The target was the iron-sulfur cluster repair protein YtfE from Yersinia pseudotuberculosis serotype O:3.

Target sequence: MDYRNQSLGALAIAIPRATKLFRQHQLDFCCGGKQTLLRAANKLNLDIDALEAQLSALQTEPHSSEDWQQQPLTNLISFIISRYHDRHREQLPELVLMAEKVERVHGDKPTCPRGLAAELSAILEELTQHMYKEEQILFPMIQRGMGSQASGPIFVMEAEHDAVGQQLDVVKQLTQNVTPPEGACNTWRALYTGINEFITDLMEHIHLENNLLFPRALRGE

Starting nanobody, numbered sequentially rather than by an antibody scheme: EVQLLESGGGEVQPGGSLRLSCAASGFTFSDSRMSWYRQAPGKQREWVSTITSDGRTLYAESVKGRFTISRDNAKNTLYLQMSSLRAEDTAVYYCATIARPRGSSPGIYRRYWGQGTLVTVKP

This is the structural model for those sequences.
Amino acid sequence: MDYRNQSLGALAIAIPRATKLFRQHQLDFCCGGKQTLLRAANKLNLDIDALEAQLSALQTEPHSSEDWQQQPLTNLISFIISRYHDRHREQLPELVLMAEKVERVHGDKPTCPRGLAAELSAILEELTQHMYKEEQILFPMIQRGMGSQASGPIFVMEAEHDAVGQQLDVVKQLTQNVTPPEGACNTWRALYTGINEFITDLMEHIHLENNLLFPRALRGE
Amino acid sequence: EVQLLESGGGEVQPGGSLRLSCAASGFTFSDSRMSWYRQAPGKQREWVSTITSDGRTLYAESVKGRFTISRDNAKNTLYLQMSSLRAEDTAVYYCATIARPRGSSPGIYRRYWGQGTLVTVKP
């Protein structure tokens, strides 16, 4: 199998468990899913032969019962809303409040993630507006079979995905790659666990939209 | 009322340098993180750099090593020193902050933008 010349997005669709591997290596399979594995690996100076061996090992597993390539787009949309959109709306407000508490209580420490609550609050507002546009305008267009006419809205949504990805980079830099400092209190540790969960979920969310839902919608499915 | 006013944009040759400034008022500048964003023609606005209230500097990978963000709390001014400029750095550059509006509930923040200053790197 020629993995190196396939895109990160195509590999993530064909080998769902590859998304964890890509995340572990900082490979941008969600917003940068059109890059080939070879190009992305070269940018990060990764061992392409090792990556291909790991992908080959993952591919020997049977297809999962959650193969979205075989499901109607309506099912994928419902899954995205319940698994990702609803979860983001539930989790992010709590993360903002936890970040505020950590900044207030530990503001004297050099490891304090000063500005984190503000950044998470901006992500919450922008992502909420983004998801509202998808749920109220774009997804209904797709569900009515008008996805092939949605290239403009899809382009805007993909650009907003890029923007939130940049905000995640700010969050990672503020939090030392979301690593709690030695001696961090329980709230501080819970905050960073929650941020890691949010980042993981958001990358999977964007991957499903950018690499599976939107291309299938544009083809008229 | 939060006000952010950028200046220092202009035309420059490839490899050249520019220094942008952002005069800030209407909030406690010294307690606020400050950021630069940019928007090239026909593209979405992108993050460039952030400086925290305590002086930690953060950069997008595309500008790391070429741009330097700094702040002068006595003058309520944010700076961006740009060097080794390239054609792809051509954009309108925006000063930005995220702050709690006066009297707001905990966890409520708002992002504020300046009007922007144009940087053109000649081909």
């Amino acid at each position: 199998m020629d993995y190196r010349n396939q895109s990160l997005g195509a590999l993530a669709i064909a080998i769902p468990r590859a998304t964890k591997l890509f995340r572990q290596h900082q490979l941008d399979f969600c917003c940068g899913g059109k890059q080939t594995l070879l190009r992305a690996a070269n940018k990060l100076n990764l061992d392409i032969d090792a990556l291909e061996a790991q992908l080959s090992a993952l591919q020997t597993e049977p297809h999962s019962s959650e193969d979205w390539q075989q499901q109607p787009l309506t099912n994928l949309i419902s899954f995205i809303i319940s698994r990702y959109h609803d979860r983001h709306r539930e989790q992010l407000p709590e993360l903002v409040l936890m970040a505020e508490k950590v900044e207030r209580v530990h503001g004297d420490k050099p490891t304090c993630p000063r500005g984190l609550a503000a950044e998470l609050s901006a992500i919450l507002e922008e992502l909420t507006q983004h998801m509202y546009k998808e749920e109220q305008i774009l997804f209904p267009m797709i569900q009515r079979g008008m996805g092939s006419q949605a290239s403009g809205p899809i382009f805007v949504m993909e650009a907003e995905h890029d923007a939130v990805g940049q905000q995640l980079d700010v969050v990672k830099q503020l939090t030392q790659n979301v690593t709690p400092p030695e001696g961090a209190c329980n709230t501080w540790r819970a905050l960073y666990t929650g941020i890691n969960e949010f980042i993981t979920d958001l990358m999977e969310h964007i991957h499903l939209e950018n690499n599976l839902l939107f291309p299938r919608a544009l083809r008229g499915e | 009322e939060v006000q952010l006013l950028e200046s220092g944009g202009g035309e420059v040759q490839p490899g050249g340098s520019l220094r942008l400034s952002c005069a800030a008022s209407g909030f406690t500048f010294s307690d606020s993180r400050m950021s630069w964003y940019r928007q090239a023609p026909g593209k979405q606005r992108e993050w460039v750099s952030t400086i925290t209230s305590d002086g930690r500097t953060l950069y997008a990978e595309s500008v790391k090593g070429r741009f330097t963000i700094s702040r002068d709390n006595a003058k309520n001014t944010l700076y961006l020193q740009m060097s080794s400029l390239r054609a792809e750095d051509t954009a309108v550059y925006y000063c930005a902050t995220i702050a709690r509006p006066r009297g707001s509930s905990p966890g409520i923040y708002r992002r504020y933008w300046g009007q922007g200053t144009l940087v053109t790197v000649k081909p």

All structures and binding outcomes here were predicted by computation, and none was measured in an assay.

The first candidate combined R33->W in CDR1, R56->Y in CDR2, and G107->Y and Y109->L in CDR3, and it scored far below the starting design. The binder's R33 had formed a salt bridge with target E119, R56 had hydrogen-bonded to the backbone of target Q173, and both Y109 and the G107 backbone had bonded to target E100. The mutant could not be placed reliably. Trading polar groups for hydrophobic bulk may have spoiled the fit, but no single mutation could be blamed.

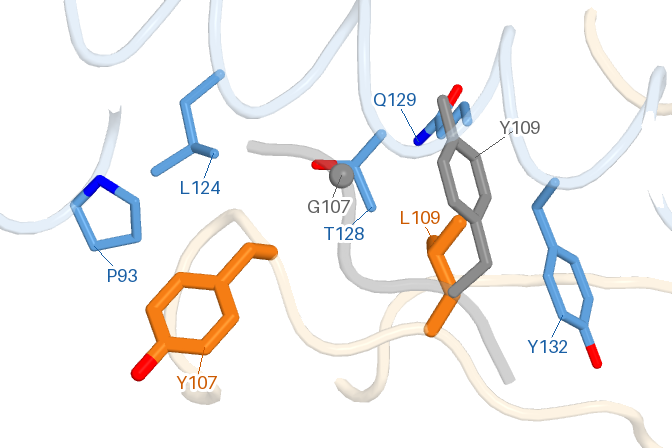
Y109->L and G107->Y with target P93, L124, T128, Q129 and Y132, the old binder superposed on the new pose, with old side chains gray, new ones orange and target residues blue. Throughout, dashed lines are the polar contacts of just the one model drawn; a bond that most other predictions lack is treated as absent in the text.

With P106->N alone, in CDR3, computed binding went up, and this became the working design. The proline had only grazed target L97 and E100, and the asparagine made no lasting contact. Binder R33 settled against target E119, while G107 and Y109 lost their hydrogen bonds to target E100. Removing the proline may have relaxed the loop, although the contacts did not clearly explain the gain.

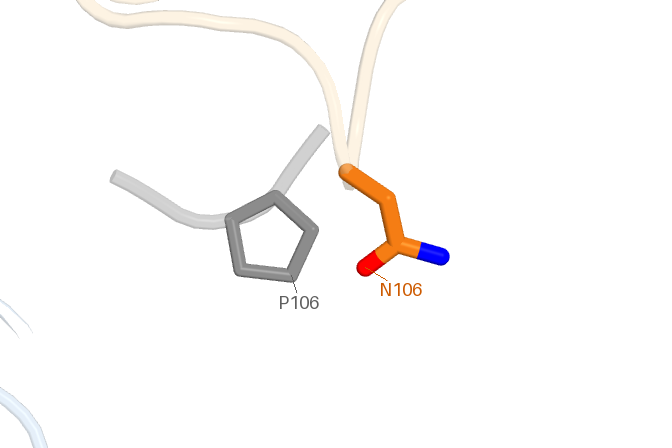
P106->N after superposition, with no target residue close enough to draw.

The next candidate, I98->A in CDR3, was predicted to be strongly deleterious. The isoleucine had rested against target A118, E119 and A122, and with alanine no dependable binding mode emerged. Those two small target alanines left room on the helix for a branched hydrophobic side chain, which a lone methyl group probably could not replace.

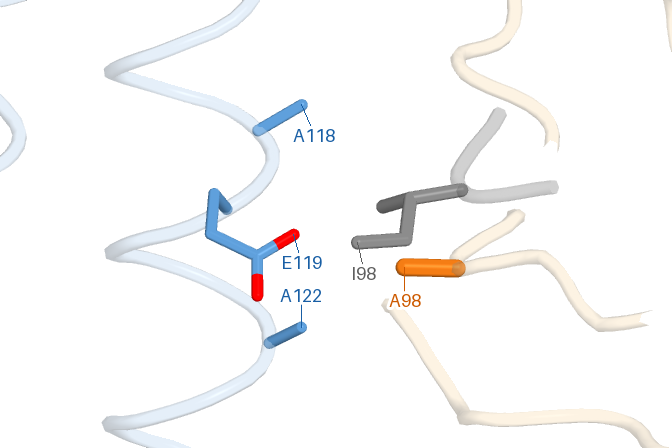
I98->A beside target A118, E119 and A122.

Three CDR3 prolines, A99->P, R102->P and N106->P, sent computed binding sharply down. None of the replaced residues had held a steady contact. The restored P106 lay against target L97 and E100, binder Y109 regained its bond to target E100, and R100 paired with target E103. However, binder I98 came away from target E119 and A122, and framework W47 lost its packing against target Q166. Together the prolines may have bent the loop in a way that unseated I98.

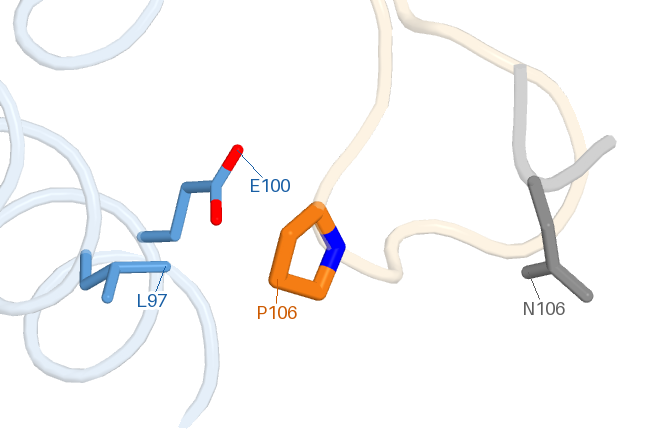
N106->P after superposition, with target L97 and E100.

A candidate with one mutation in each CDR, R33->Y, T50->M and R100->N, scored far below the working design. It removed the arginines that had paired with target E119 and E100, and enlarged a threonine that had just brushed target V170. The resulting complex was too uncertain to show whether lost charge or added bulk mattered more.

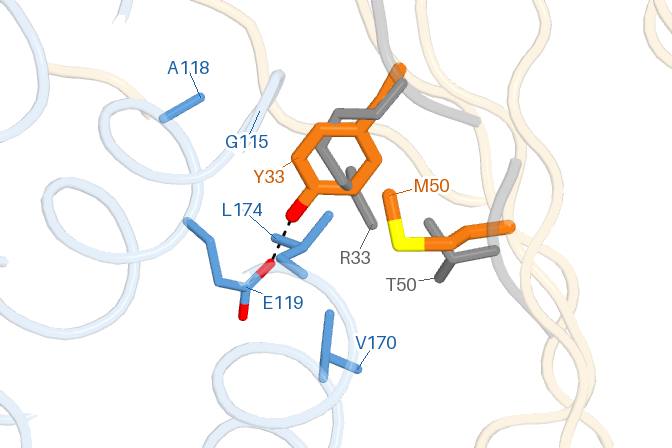
R33->Y and T50->M with target G115, A118, E119, V170 and L174.

T50->W, alone in CDR2, was predicted to be highly deleterious. Where threonine had sat lightly by target V170, tryptophan left the binder without a credible placement. The neighbouring binder residues W47 and L58 already covered target V170, Q173 and L174, so there was probably no room for an indole. Crowding would also fit the earlier result with methionine.

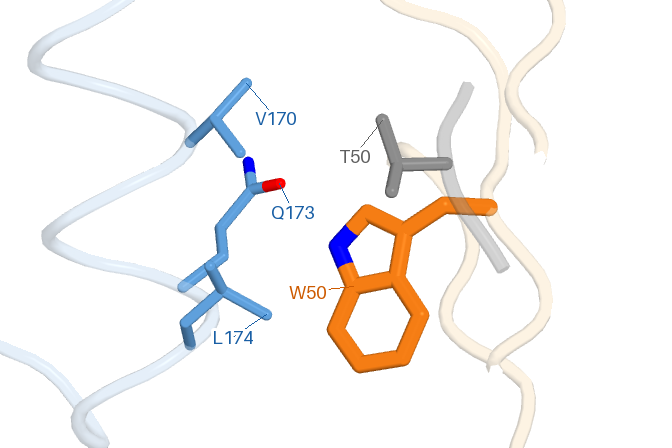
T50->W facing target V170, Q173 and L174.

R33->Q in CDR1, with N106->P and I108->V in CDR3, was predicted to be beneficial, and all three were carried forward. Q33 replaced the salt bridge to target E119 with a hydrogen bond, P106 made no stable contact, and V108 skimmed target S121. The CDR3 contacts also shifted: the backbones of G107 and Y109 bonded to target S121, R111 gained a salt bridge to target E119, and R100 lost its own to target E100.

A neutral glutamine may have let the binder's R111 share that E119 carboxylate, though the three mutations were not separated. The return of P106 suggested that proline there was not a liability in every setting.

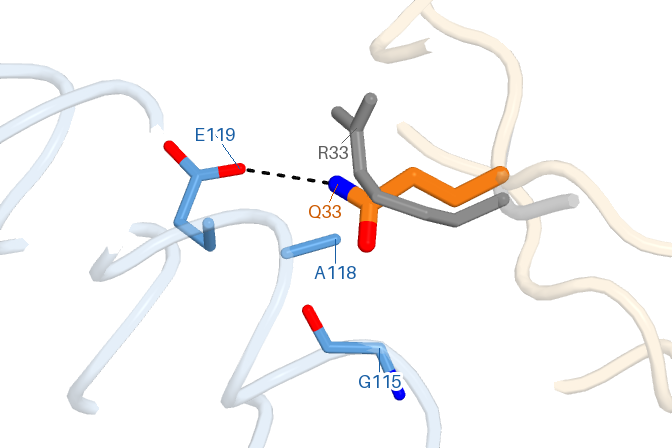
R33->Q with target G115, A118 and E119.

When D54->Q in CDR2 was combined with Y109->S, R110->N and R111->Y in CDR3, computed binding went down steeply. On the binder, D54 had paired with target R114, Y109 had covered target A118 and S121, and R110 had leaned on target E125. R111 had formed salt bridges with target E119 and E126 and a hydrogen bond with Q167. No trustworthy complex remained, plausibly because so much complementary charge and an aromatic surface disappeared at once.

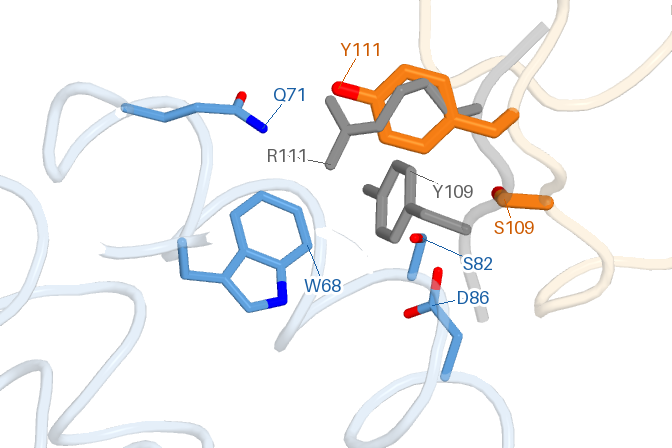
Y109->S and R111->Y after superposition, with target W68, Q71, S82 and D86.

Y59->L in CDR2 was predicted to be neutral and was not kept. This position bonded to target Q173 through its backbone, which leucine could do as well as tyrosine. Nearby, binder W47 picked up contact with target D169, and R56 lost a bond to the backbone of target L174.

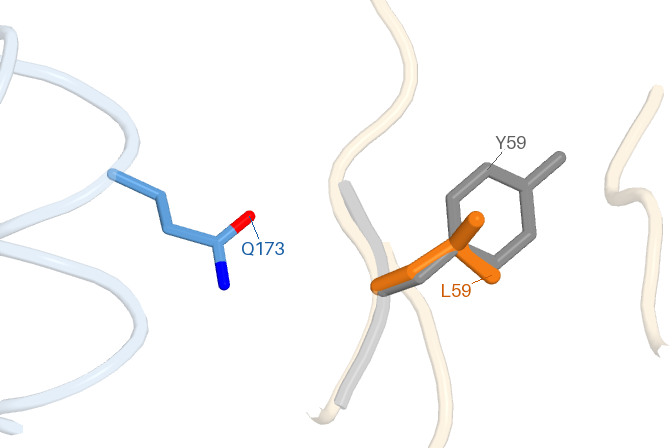
Y59->L next to target Q173.

The candidate carrying S32->Y in CDR1 and A99->V, R102->P and S105->P in CDR3 scored slightly above the working design and replaced it. None of these positions engaged the target steadily, before or after. Elsewhere, binder Q33 closed onto target G115, and G107 and Y109 recovered their bonds to target E100. In exchange, I98 left target A122, Y109 lost its backbone bond to target S121, and R111 released target E119.

The small gain presumably came through loop shape. Since this design accommodated both P102 and P106, A99->P became the likeliest culprit in the earlier triple-proline candidate, although the surrounding sequence differed.

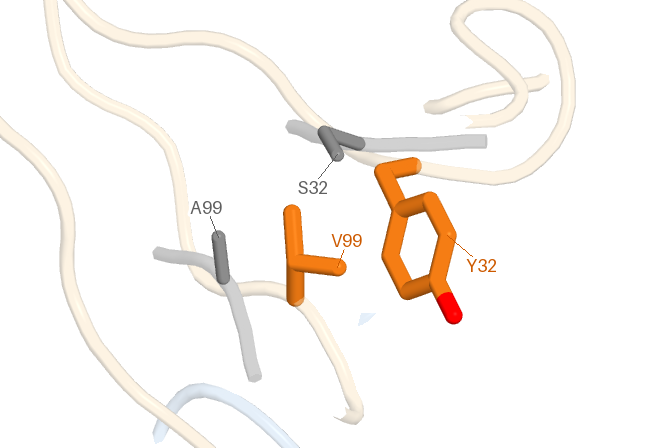
S32->Y and A99->V, with no target residue within drawing range.

Y32->S and Q33->S in CDR1, D54->G in CDR2 and P106->L in CDR3 together brought computed binding down. S33 lost the hydrogen bond to target E119 and only grazed target R114 and G115, while G54 gave up the salt bridge to R114. L106 made firmer contact with target E100 than proline had, but that apparently did not make up for shortening two polar side chains.

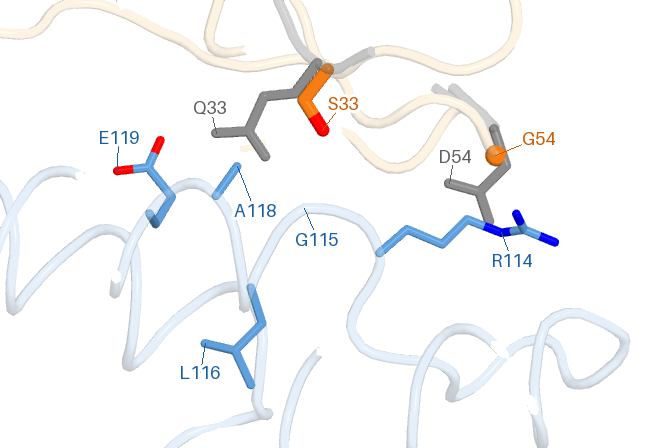
Q33->S and D54->G with target R114, G115, L116, A118 and E119.

P106->S in CDR3 left computed binding essentially unchanged, so the proline stayed. Serine made the same glancing contact with target L97 and E100, and the binder's framework Q44 added a bond to the backbone of target A159. In this setting, the proline ring seemed neither needed nor harmful.

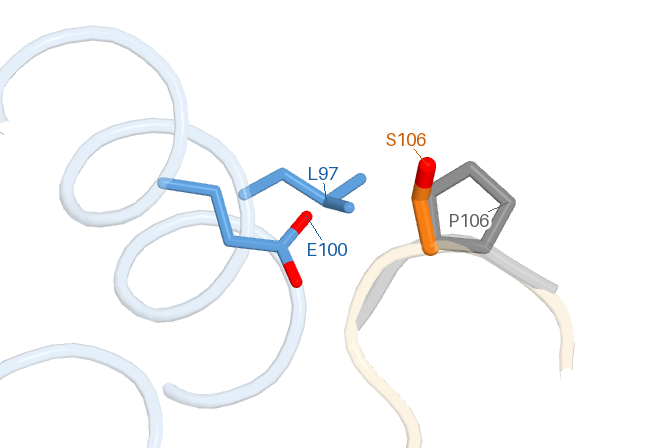
P106->S near target L97 and E100.

Another candidate joined T57->A in CDR2 to V99->A, P102->L and P105->L in CDR3. It scored level with the working design and was not adopted. Neither the old nor the new residues held on to the target. Binder G107 and Y109 lost their bonds to target E100, while Q33, Q44 and R56 gained interactions with target G115, D162 and L174, respectively. These changes may have offset one another.

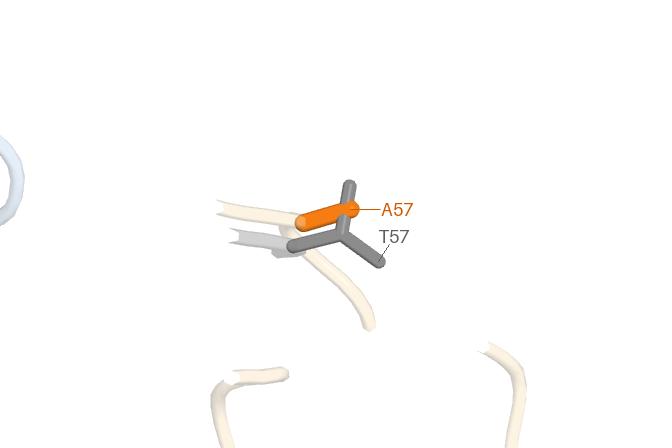
T57->A in the four-mutation candidate, with no target residue near enough to show.

On its own, T57->A was predicted to be neutral, and threonine was retained. This CDR2 position had no steady target partner in either form. Binder Q33 swapped its bond to target E119 for one to the G115 backbone, Q44 bonded to the backbone of target A159, and R56 lay against target L174. The glutamine at position 33 thus appeared able to use either of two partners.

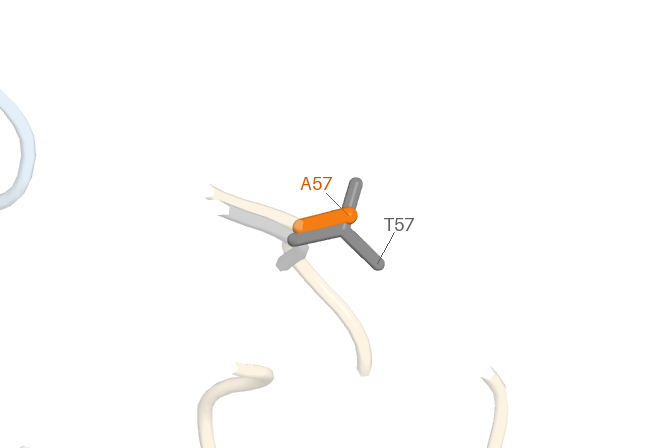
T57->A alone, with no target residue near enough to show.

Computed binding held steady with Y32->S in CDR1 plus P102->R and S104->A in CDR3, and the working design stood. All three positions lacked stable target contacts, and the rest of the interface was unchanged. Each of Y32, V99, P102 and P105 had now been replaced in some neutral candidate, so their slight joint benefit could not be assigned to any one of them.

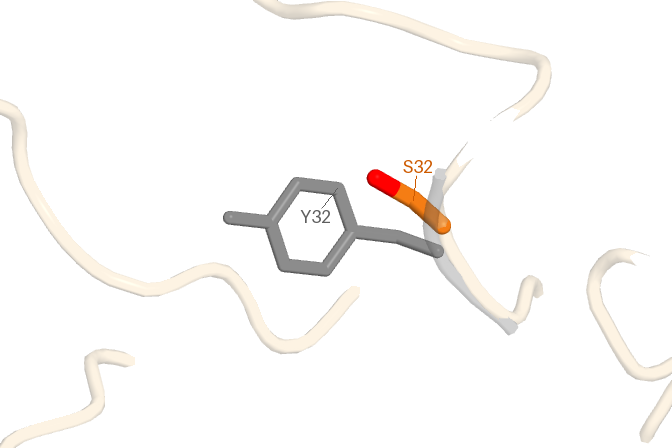
Y32->S, with no target residue close enough to appear.

L58->N in CDR2, with I98->R, P106->I and G107->K in CDR3, scored far below the working design. The binder's L58 had covered target Q173 and L174, and I98 had covered target A118 and E119. P106 had been peripheral, but the G107 backbone had bonded to target E100 and S121. The mutant found no convincing orientation. Making two hydrophobic contacts polar was a likely cause, in line with the sensitivity of I98 to alanine, though losing the flexible glycine could also have contributed.

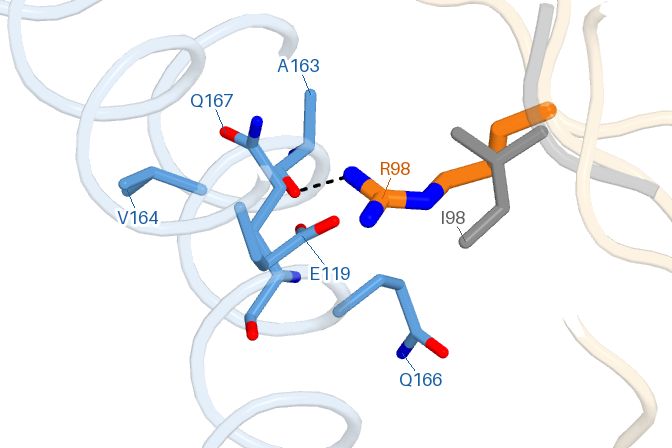
I98->R after superposition, with target E119, A163, V164, Q166 and Q167.

R56->Q in CDR2 scored about the same as the working design and was not taken forward. Arginine had bonded to the target backbone at P110, C112 and L174, whereas glutamine reached it at Q173. Binder Q33 also gained packing against target E119, and Y109 regained its backbone bond to target S121. Position 56 seemed to need no positive charge when a neutral hydrogen-bonding group took its place.

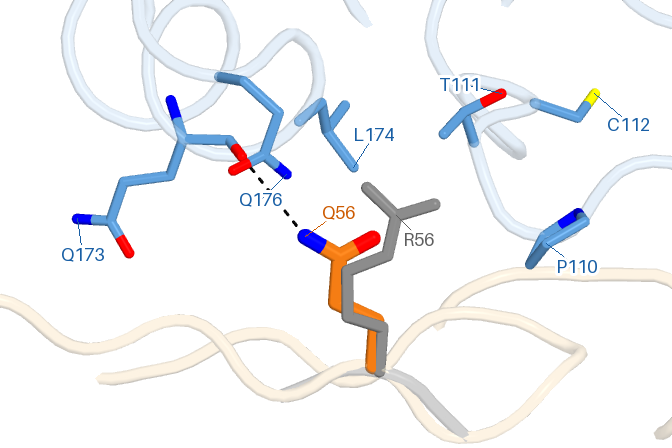
R56->Q with target P110, T111, C112, Q173, L174 and Q176.

The best design overall carried S32->Y, R33->Q, A99->V, R102->P, S105->P and I108->V, and its computed binding was far above that of the starting nanobody.

Final sequence: EVQLLESGGGEVQPGGSLRLSCAASGFTFSDYQMSWYRQAPGKQREWVSTITSDGRTLYAESVKGRFTISRDNAKNTLYLQMSSLRAEDTAVYYCATIVRPPGSPPGVYRRYWGQGTLVTVKP

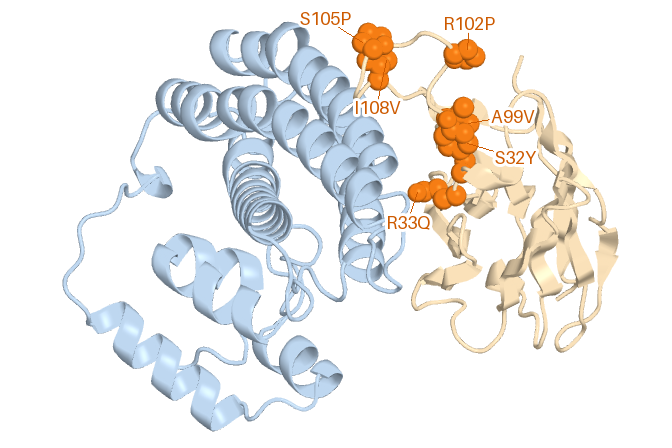
The whole final complex, with the target pale blue, the binder pale orange and the side chains that differ from the start as orange spheres.

In this confidently modelled complex, the predictions favored hydrophobic side chains laid against the target's helices. The clearest case was the binder's branched I98 over target A118 and E119. Beside it, aromatic Y109 covered target E100, A117, A118 and S121, while W47 and L58 covered target D169, V170, Q173 and L174. Support for Y109 and L58 came from contacts and combined mutations, and W47 was never varied.

Around that core, the favored binder offered polar partners, though these were not tested singly: glutamine at 33 for target E119, an acid at 54 for target R114, arginine at 111 for target E126, and a glycine backbone at 107 for target E100 and S121. Binder positions 56, 57, 59 and 106 each tolerated a substitution. The predictions argued against shrinking I98, putting a bulky residue at 50 or stripping several polar partners together, and more tentatively against an aromatic at 33 or a proline at 99.